# Nanobody substitutions against a Rhizobiaceae phosphohydrolase

The target is a Rhizobiaceae phosphohydrolase, or possibly one domain of it.

Target sequence: MTIALPRLCADSVLTVWNGGSVIDMAQPDAAVVCFHEIANTLSKISRFNGRNDGPALSVAQHCTMGAQAIINERHGTLPARLFLLHDAHEWILGDLITPAAQLFAKRAGSPQLLDAIAQCKAGWDEAIYQAANLPVPALWTNQQRKLVKDMDGRMLVAEAVALFGPGAAGKFPRWNRPKTTGEIKPWKAERAEKEFKKLAYRLIGEDLILEQASLSALARQLR

Starting nanobody, numbered sequentially like the target: QVQLVESGGGLVQAGGSLRLSCAASGSISRFRTMGWYRQAPGKQRELVAAIIRRRTILYADSVKGRFTISRDNAKNTVYLQMNSLKPGDTAVYYCNLMYVNEDGSINYWGQGTQVTVSS

The two are predicted to dock like this:
Amino acid sequence: MTIALPRLCADSVLTVWNGGSVIDMAQPDAAVVCFHEIANTLSKISRFNGRNDGPALSVAQHCTMGAQAIINERHGTLPARLFLLHDAHEWILGDLITPAAQLFAKRAGSPQLLDAIAQCKAGWDEAIYQAANLPVPALWTNQQRKLVKDMDGRMLVAEAVALFGPGAAGKFPRWNRPKTTGEIKPWKAERAEKEFKKLAYRLIGEDLILEQASLSALARQLR
Amino acid sequence: QVQLVESGGGLVQAGGSLRLSCAASGSISRFRTMGWYRQAPGKQRELVAAIIRRRTILYADSVKGRFTISRDNAKNTVYLQMNSLKPGDTAVYYCNLMYVNEDGSINYWGQGTQVTVSS
């Protein structure tokens, strides 16, 4: 039996899910986390709100290439696992870019909106990292937290240069190029999903991923 | 290819017990989720209980505390012990084997066994 995590708010916030089921976004739950669905959904979410002129660069590609860069830089597999899943909450919450969140908070006159957004992400991160049998973000060491944050920033700059040209780096003059495998060229969604799954099987484990796929399918039937 | 054969159904008074068995032919040693579903006339088939791999067990709320699912890997058999039966448990019970891989899931079903609980 899976123990439910704390609710994010008292009222249900329902969303329709594949297969016609309804999931309550206010109730983070490790039992409903499916890494196959995460790979599929993240492969269709665009970096930079889709603003580049070419094909979209997916969140799945960002997570995959950044996790591999952590491995290539010899920081070990644990930080790579943590990075691979750091945006996985977008699988259920969607992507809300930081400037938009700031605009909404300012228009509402409430900086508490930014805290509320962070708390919702943290709740689903707890569910996701528990499902992956990994330390939840609250338990990360300062070095682990720094490694994930620094790689995320370095990948952002490398992606911006790849998508918008070398001038994009001028706004980030003190960045080190991440040691990615291959160039940052947008993958089609099918490839991004496949590459994310392949790395997830290697880093997280096929048995755990398949167990979670079974558990999530059955747990939804019971809810 | 796997074949599933259920047995152990029948007529029982309310409060009674039955033990369903599901024997699998062919190898079931790989990643397997085994479970029991039931379908009453005019209703949708519903999940009753499942064993996910070797350790995770799920029950529908309506049967918790009364039903116990178990498996015997040496006999390739899964069981459903049904205690404190109620007339609302009357249904055809189906054994299910679910195999999940990267591409999706595959389900194998038995032919079903009738359970009738009289008042």
């Amino acid at each position: 039996m899976t123990i439910a995590l704390p609710r994010l708010c008292a009222d249900s916030v329902l969303t329709v899910w594949n297969g016609g089921s309804v999931i309550d976004m206010a109730q983070p739950d490790a039992a409903v986390v499916c890494f196959h669905e995460i790979a599929n959904t993240l492969s269709k979410i665009s970096r930079f709100n889709g603003r580049n002129d070419g094909p979209a660069l997916s969140v799945a590609q960002h997570c995959t290439m950044g996790a591999q860069a952590i491995i290539n830089e010899r920081h070990g597999t644990l930080p790579a696992r943590l990075f691979l899943l750091h945006d996985a909450h977008e699988w259920i919450l969607g992507d809300l870019i930081t400037p938009a969140a700031q605009l909404f908070a300012k228009r509402a006159g409430s900086p508490q909106l930014l805290d509320a957004i962070a708390q919702c992400k943290a709740g689903w991160d707890e569910a996701i990292y528990q499902a992956a049998n990994l330390p939840v973000p609250a338990l990360w060491t300062n070095q682990q937290r720094k490694l994930v944050k620094d790689m995320d920033g370095r990948m952002l700059v490398a992606e911006a240069v790849a998508l918008f040209g070398p001038g994009a780096a001028g706004k980030f003059p003190r960045w080190n190029r991440p040691k990615t495998t291959g160039e940052i060229k947008p993958w089609k969604a099918e490839r991004a999903e496949k590459e994310f799954k392949k790395l997830a099987y290697r880093l997280i484990g096929e048995d755990l991923i398949l167990e979670q796929a079974s558990l999530s399918a059955l747990a939804r039937q019971l809810r | 290819q796997v074949q599933l054969v259920e047995s152990g159904g029948g007529l029982v008074q309310a409060g009674g017990s039955l033990r369903l068995s599901c024997a699998a032919s062919g190898s079931i040693s790989r990643f397997r989720t085994m479970g029991w579903y039931r379908q009453a006339p005019g209703k949708q088939r519903e999940l009753v209980a499942a064993i996910i791999r070797r350790r995770t067990i799920l029950y529908a709320d309506s049967v918790k505390g009364r039903f116990t699912i178990s498996r015997d890997n040496a006999k390739n058999t899964v069981y459903l012990q049904m205690n404190s039966l109620k007339p609302g448990d009357t249904a055809v019970y189906y054994c299910n084997l679910m195999y999940v891989n990267e591409d999706g899931s595959i389900n194998y079903w038995g032919q079903g066994t009738q359970v009738t609980v009289s008042s």

All structures and binding effects here come from computation, not experiment.

## Mutant 1

Problem: The parent, meaning the best design so far, is the starting nanobody. How does it fare with tryptophan in place of both Arg53 and Tyr59 (CDR2), and alanine in place of Val100 (CDR3)?

Solution: The mutant scores far below the parent. In the parent, Arg53 lies against target Leu210 and Glu211, Val100 meets target Ser214, and Tyr59 grazes target Leu222. Added bulk or lost contact could be responsible, but the mutant has no reliable placement to inspect.

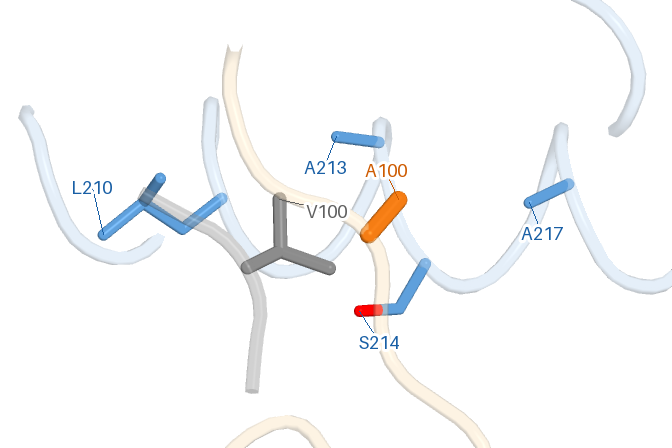
Alanine in place of Val100 near target Leu210, Ala213, Ser214 and Ala217, with the old side chain gray, the new orange and the target blue. Throughout, dashed lines are the polar contacts of just the one model drawn; only those that persist from model to model count as bonds in the text.

## Mutant 2

Problem: What follows from histidine in place of Ile52 (CDR2), tryptophan in place of Val100 and glutamine in place of Glu102 (CDR3)?

Solution: This is a much poorer predicted binder. Ile52 covers target Ser214, Leu215 and Leu218, whereas histidine meets only Glu211, and binder Thr56 loses its hydrogen bond to that glutamate. Trp100 adds target Ala213, Gln102 bonds to target Glu206, and Arg53 pairs with Glu211. These and other gains may not repay the loss of Ile52's nonpolar cover.

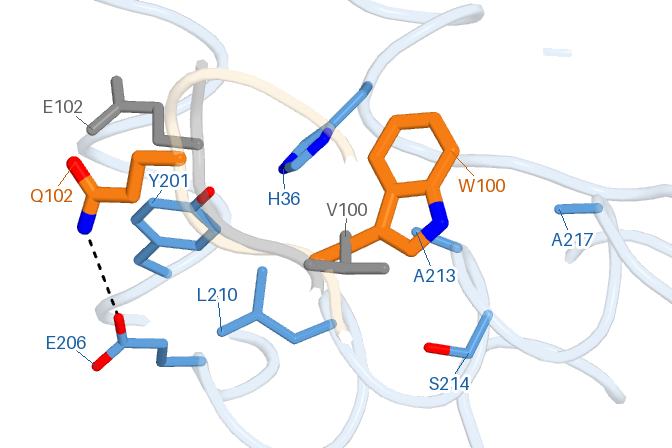
Glutamine in place of Glu102 and tryptophan in place of Val100, with target Tyr201, Glu206, Ala213 and Ser214.

## Mutant 3

Problem: What about tyrosine in place of Ala50 (CDR2), leucine in place of Arg53 and lysine in place of Glu102?

Solution: The combination is computed to be strongly unfavorable, and its position on the target is uncertain. Ala50 already brushes target Leu218, so tyrosine may crowd it. The other substitutions alter residues touching target Glu211, Lys197 and Tyr201, leaving the cause unresolved.

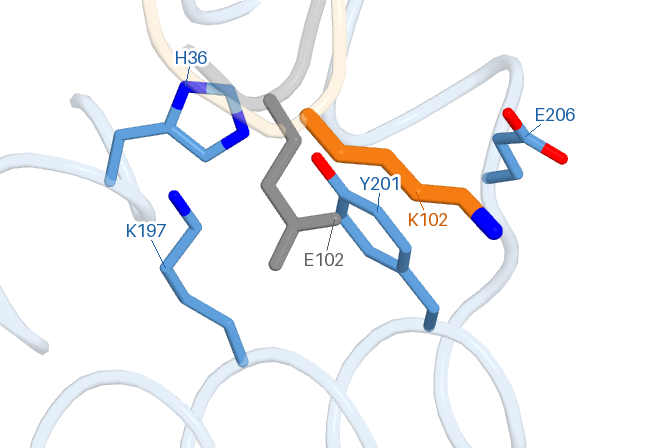
Lysine in place of Glu102, with target His36, Lys197, Tyr201 and Glu206.

## Mutant 4

Problem: How does the parent respond to leucine in place of Phe31 and valine in place of both Thr33 (CDR1) and Thr56 (CDR2)?

Solution: It scores far lower, with no dependable binding arrangement. The ring that rests on target Asp207 and Leu210 is gone, and Val56 cannot hydrogen-bond to target Glu211. Either might matter, as might the change at Thr33, which only skims the target.

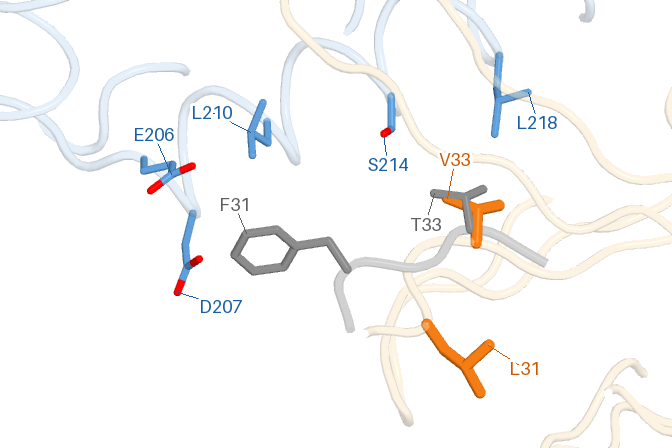
Leucine in place of Phe31 and valine in place of Thr33, overlaid on the parent's pose near target Asp207, Leu210, Ser214 and Leu218.

## Mutant 5

Problem: What does phenylalanine in place of Leu58 (CDR2) do alone?

Solution: It is computed to be highly unfavorable. Leu58 nestles against target Leu215, Leu218 and Leu222. Phenylalanine is also hydrophobic, but its flat ring may fit them poorly; the mutant cannot be placed well enough to check.

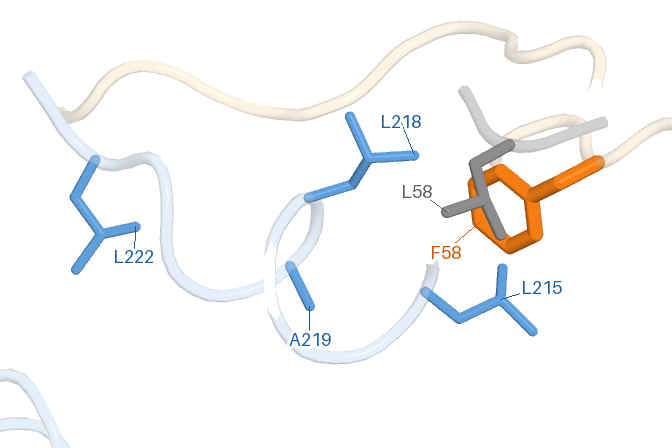
Phenylalanine in place of Leu58, with target Leu215, Leu218, Ala219 and Leu222.

## Mutant 6

Problem: What comes of tyrosine in place of Thr33, glutamine in place of Arg53 and leucine in place of Arg55 (CDR2)?

Solution: The mutant is a far poorer predicted binder, without a trustworthy pose. Tyrosine may be too large where Thr33 brushes target Ser214 and Leu218. Two positive charges also disappear, one beside target Glu211, though Arg55 has no lasting contact.

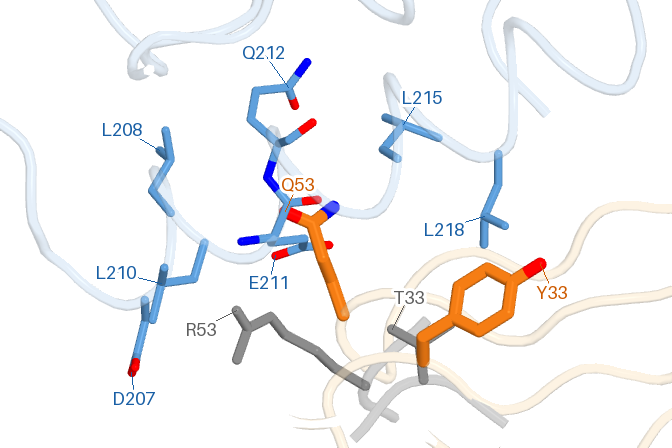
Glutamine in place of Arg53 and tyrosine in place of Thr33, superimposed on the parent's pose near target Leu210, Glu211 and Leu218.

## Mutant 7

Problem: How does isoleucine in place of Leu58 compare?

Solution: It scores far below the parent and yields no credible placement. Isoleucine matches leucine in size but branches nearer the backbone. Together with phenylalanine, this suggests that the target's leucine patch selects for shape as well as hydrophobicity.

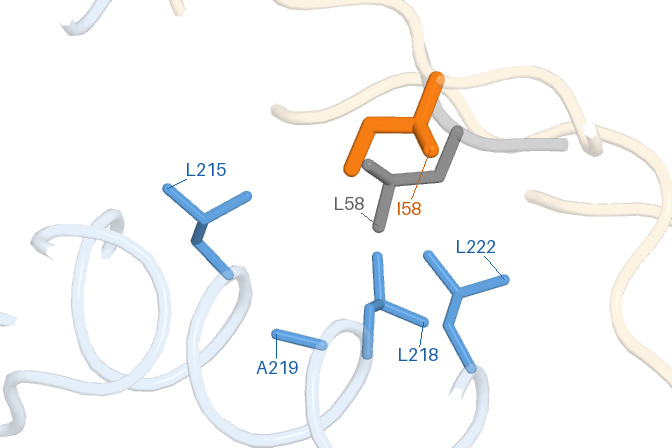
Isoleucine in place of Leu58, with target Leu215, Leu218, Ala219 and Leu222.

## Mutant 8

Problem: How does leucine in place of Ile52 compare?

Solution: The substitution is computed to be favorable, and this mutant becomes the parent. Leucine keeps target Ser214, Leu215 and Leu218 and also reaches Glu211. Binder Arg32 (CDR1) now lies against target Leu210 and forms salt bridges with Asp207 and Glu211, while Arg53 and Thr56 lose their hold on Glu211. The different branching may let the loops settle more favorably.

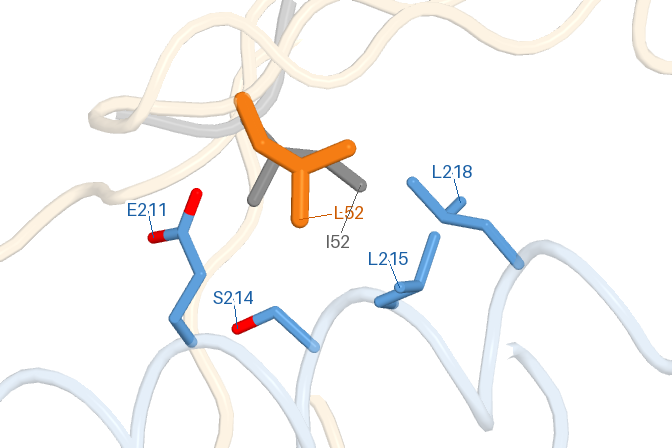
Leucine in place of Ile52, with target Glu211, Ser214, Leu215 and Leu218.

## Mutant 9

Problem: What results from alanine in place of Met34 (CDR1), lysine in place of Arg53 and arginine in place of Glu102?

Solution: The mutant scores above the parent, and all three substitutions carry forward. Glu102 now only grazes target Lys197, whereas arginine rests on Tyr201 and forms a salt bridge with Glu206. That is a plausible but unisolated cause, since Ala34 makes no steady contact and Lys53 stays peripheral. Binder Arg32 and Arg54 also gain packing, while Tyr37 and Met98 lose some.

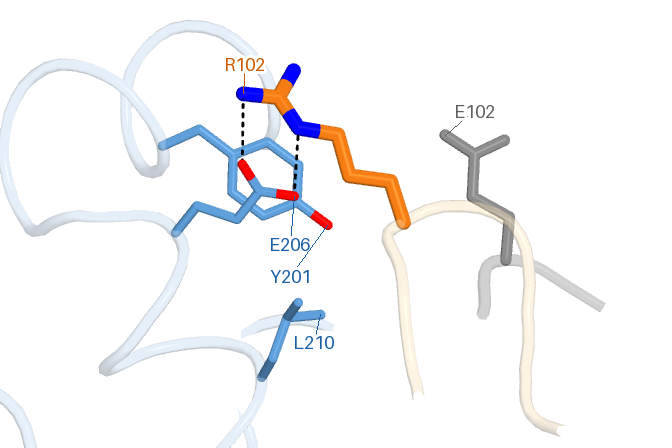
Arginine in place of Glu102 near target Tyr201, Glu206 and Leu210, with the old binder overlaid on the new pose.

## Mutant 10

Problem: What is the effect of serine in place of Arg54 (CDR2)?

Solution: Predicted binding is about level, so the parent stays. Serine gives up a salt bridge to target Asp207 and contact with Leu208. It keeps the backbone hydrogen bond to target Glu211 and adds another hydrogen bond there, which may compensate.

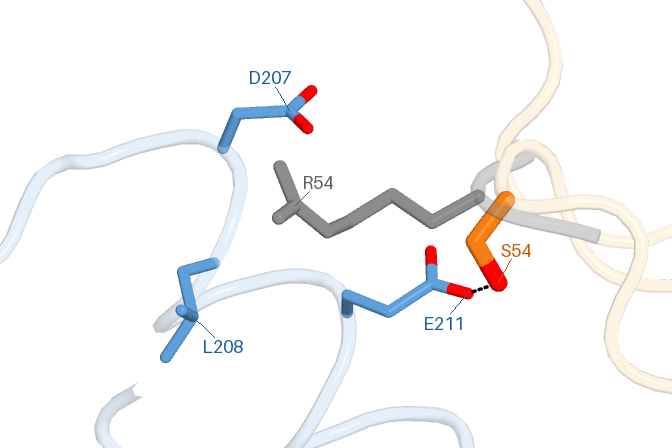
Serine in place of Arg54, with target Asp207, Leu208 and Glu211.

## Mutant 11

Problem: What happens with asparagine in place of Lys53, methionine in place of Leu58 and valine in place of Asn101 (CDR3)?

Solution: The result is a much poorer predicted binder. Asn53 hydrogen-bonds to target Glu211, Met58 keeps the leucine patch and adds Ala219, and Val101 remains marginal. Binder Arg32, however, loses its hydrogen bond to the target Asp207 backbone and its packing on Glu211 and Ser214. That may outweigh the gains, though no single substitution can be blamed.

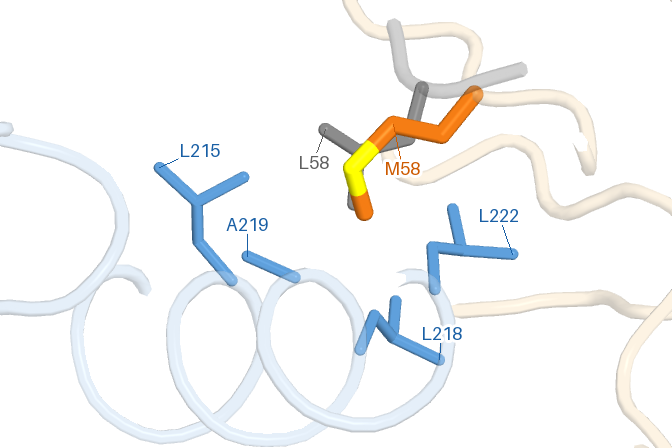
Methionine in place of Leu58, with target Leu215, Leu218, Ala219 and Leu222.

## Mutant 12

Problem: What about serine in place of Arg54, together with leucine in place of Thr56 and phenylalanine in place of Arg102?

Solution: This mutant is a better predicted binder and takes over as parent. Phe102 trades the salt bridge to target Glu206 for contact with Lys194, Lys197 and Lys198, keeps Tyr201, and makes a backbone hydrogen bond to Lys197. Lysine's hydrocarbon stem can support an aromatic ring. Leu56 offers target Leu215 a more hydrophobic partner than threonine. Ser54, again bonded to target Glu211, is neutral alone, so the gain probably involves one or both of the others.

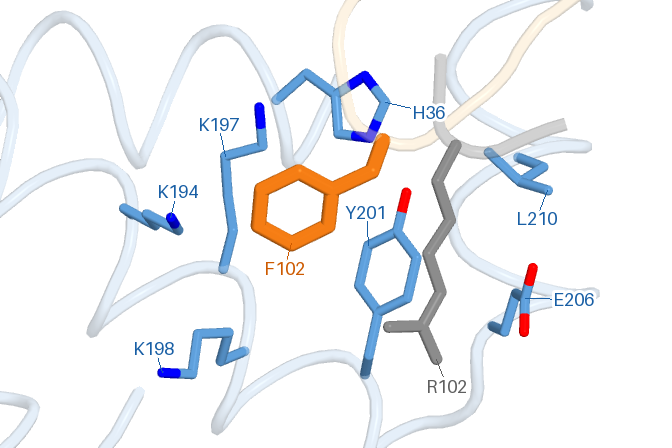
Phenylalanine in place of Arg102, with target Lys194, Lys197, Lys198, Tyr201 and Glu206.

## Mutant 13

Problem: How does threonine in place of Asn101 fare?

Solution: It scores below the parent. Both residues only skim target His36, Tyr201 and Leu210, so the contacts do not explain the drop.

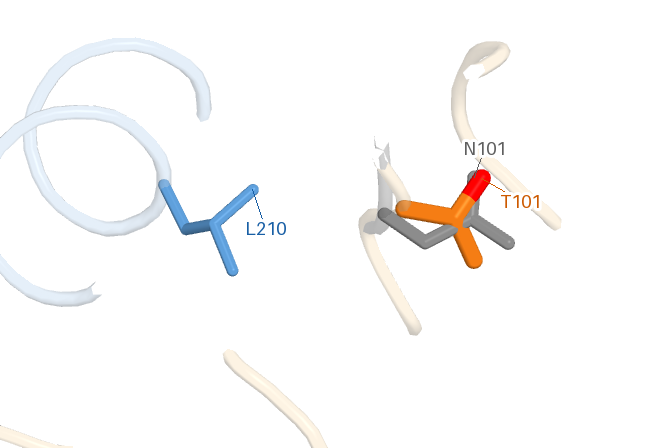
Threonine in place of Asn101, with target Leu210.

## Mutant 14

Problem: What does leucine in place of Met98 (CDR3) do?

Solution: The computed effect is roughly neutral, and the parent is retained. The shorter leucine keeps target Ser214 but loses Leu218, perhaps at little cost because binder Leu52, Leu58 and others also cover it.

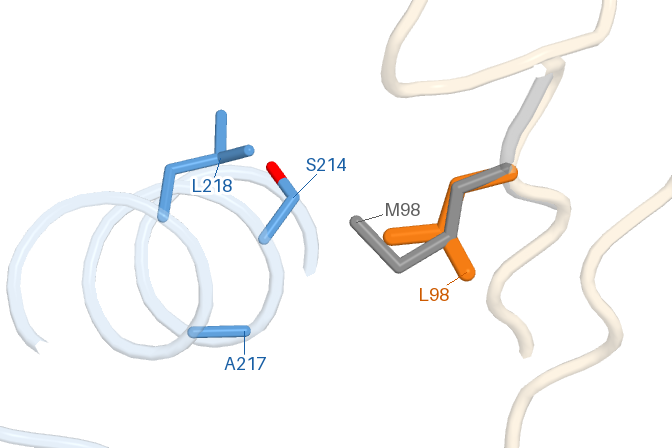
Leucine in place of Met98, with target Ser214, Ala217 and Leu218.

## Mutant 15

Problem: What follows from isoleucine in place of Thr33, aspartate in place of Leu52 and tyrosine in place of Leu58?

Solution: Together they are computed to be very unfavorable. Asp52 abandons target Leu215 and Leu218 and brings negative charge near Glu211, whose salt bridge with binder Arg32 disappears. Tyr58 retains only target Leu222, and Ile33 shifts from Leu218 to Ser214. Repulsion and lost hydrophobic packing probably both contribute.

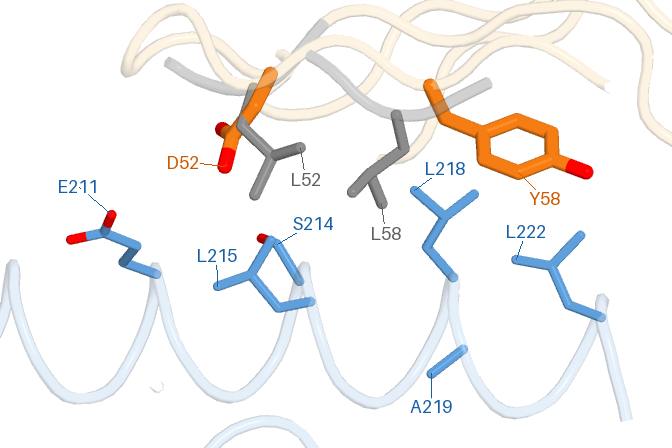
Aspartate in place of Leu52 and tyrosine in place of Leu58, with target Glu211, Leu215, Leu218 and Leu222.

## Mutant 16

Problem: What results from methionine in place of Arg32, leucine in place of Met98 and valine in place of Phe102?

Solution: The mutant scores far below the parent. Met32 has no steady contact, forfeiting the salt bridges to target Asp207 and Glu211. Val102 touches target Tyr201 and Glu206 but leaves the lysines. Since Leu98 is neutral alone, one or both of these losses probably explain the fall.

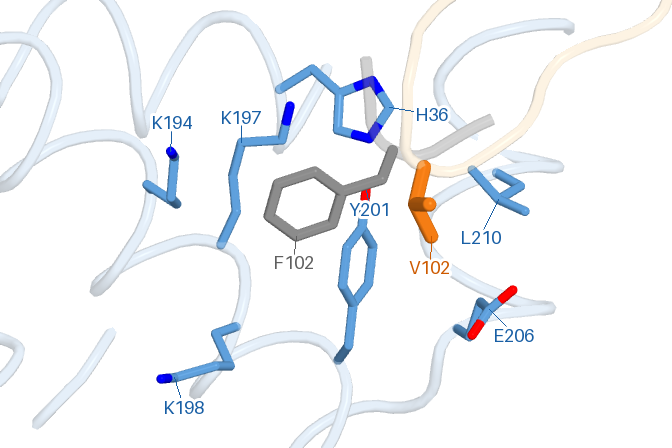
Valine in place of Phe102, with target Lys194, Lys197, Lys198, Tyr201 and Glu206.

## Mutant 17

Problem: What is the effect of lysine in place of Arg30 (CDR1)?

Solution: Predicted binding is essentially unchanged, and the parent stands. The charge is conserved, and neither side chain steadily touches the target.

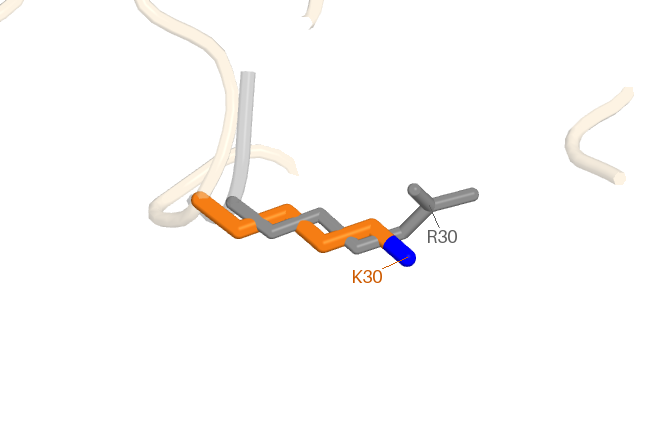
Lysine in place of Arg30, with no target residue near enough to draw.

## The final design

Mutant 12 is the best overall, a far better predicted binder than the start, with a confidently modelled interface. It carries Ala34, Leu52, Lys53, Ser54, Leu56 and Phe102.

Final sequence: QVQLVESGGGLVQAGGSLRLSCAASGSISRFRTAGWYRQAPGKQRELVAAILKSRLILYADSVKGRFTISRDNAKNTVYLQMNSLKPGDTAVYYCNLMYVNFDGSINYWGQGTQVTVSS

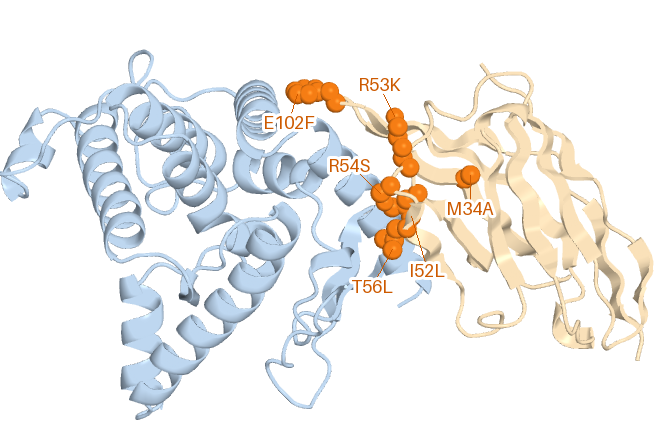
The final complex, with the target pale blue, the binder pale orange and side chains that differ from the start as orange spheres.

## What the target wants

The predictions favor aliphatic side chains against the target's helical patch of Leu215, Leu218 and Leu222. Binder Leu52 and Leu58 are central, supported by Leu56, framework Leu47, and the small Thr33 and Ala50. Shape matters: leucine scores above isoleucine at both 52 and 58. Position 98 accepts methionine or leucine.

Around that patch, the predictions favor binder Arg32 facing target Asp207 and Glu211, and serine or arginine at 54 bonding to Glu211. Framework Tyr37 hydrogen-bonds to target Gln221, and binder Val100 meets Leu210. At 102, the best design sets phenylalanine against target Tyr201 and its neighboring lysines, although that substitution is never tested alone.

The predictions argue against phenylalanine or isoleucine at 58 and threonine at 101. Less certainly, because the evidence comes from combined substitutions, they also discourage histidine or aspartate at 52, bulky rings at 33 or 50, and removing the charge at 32.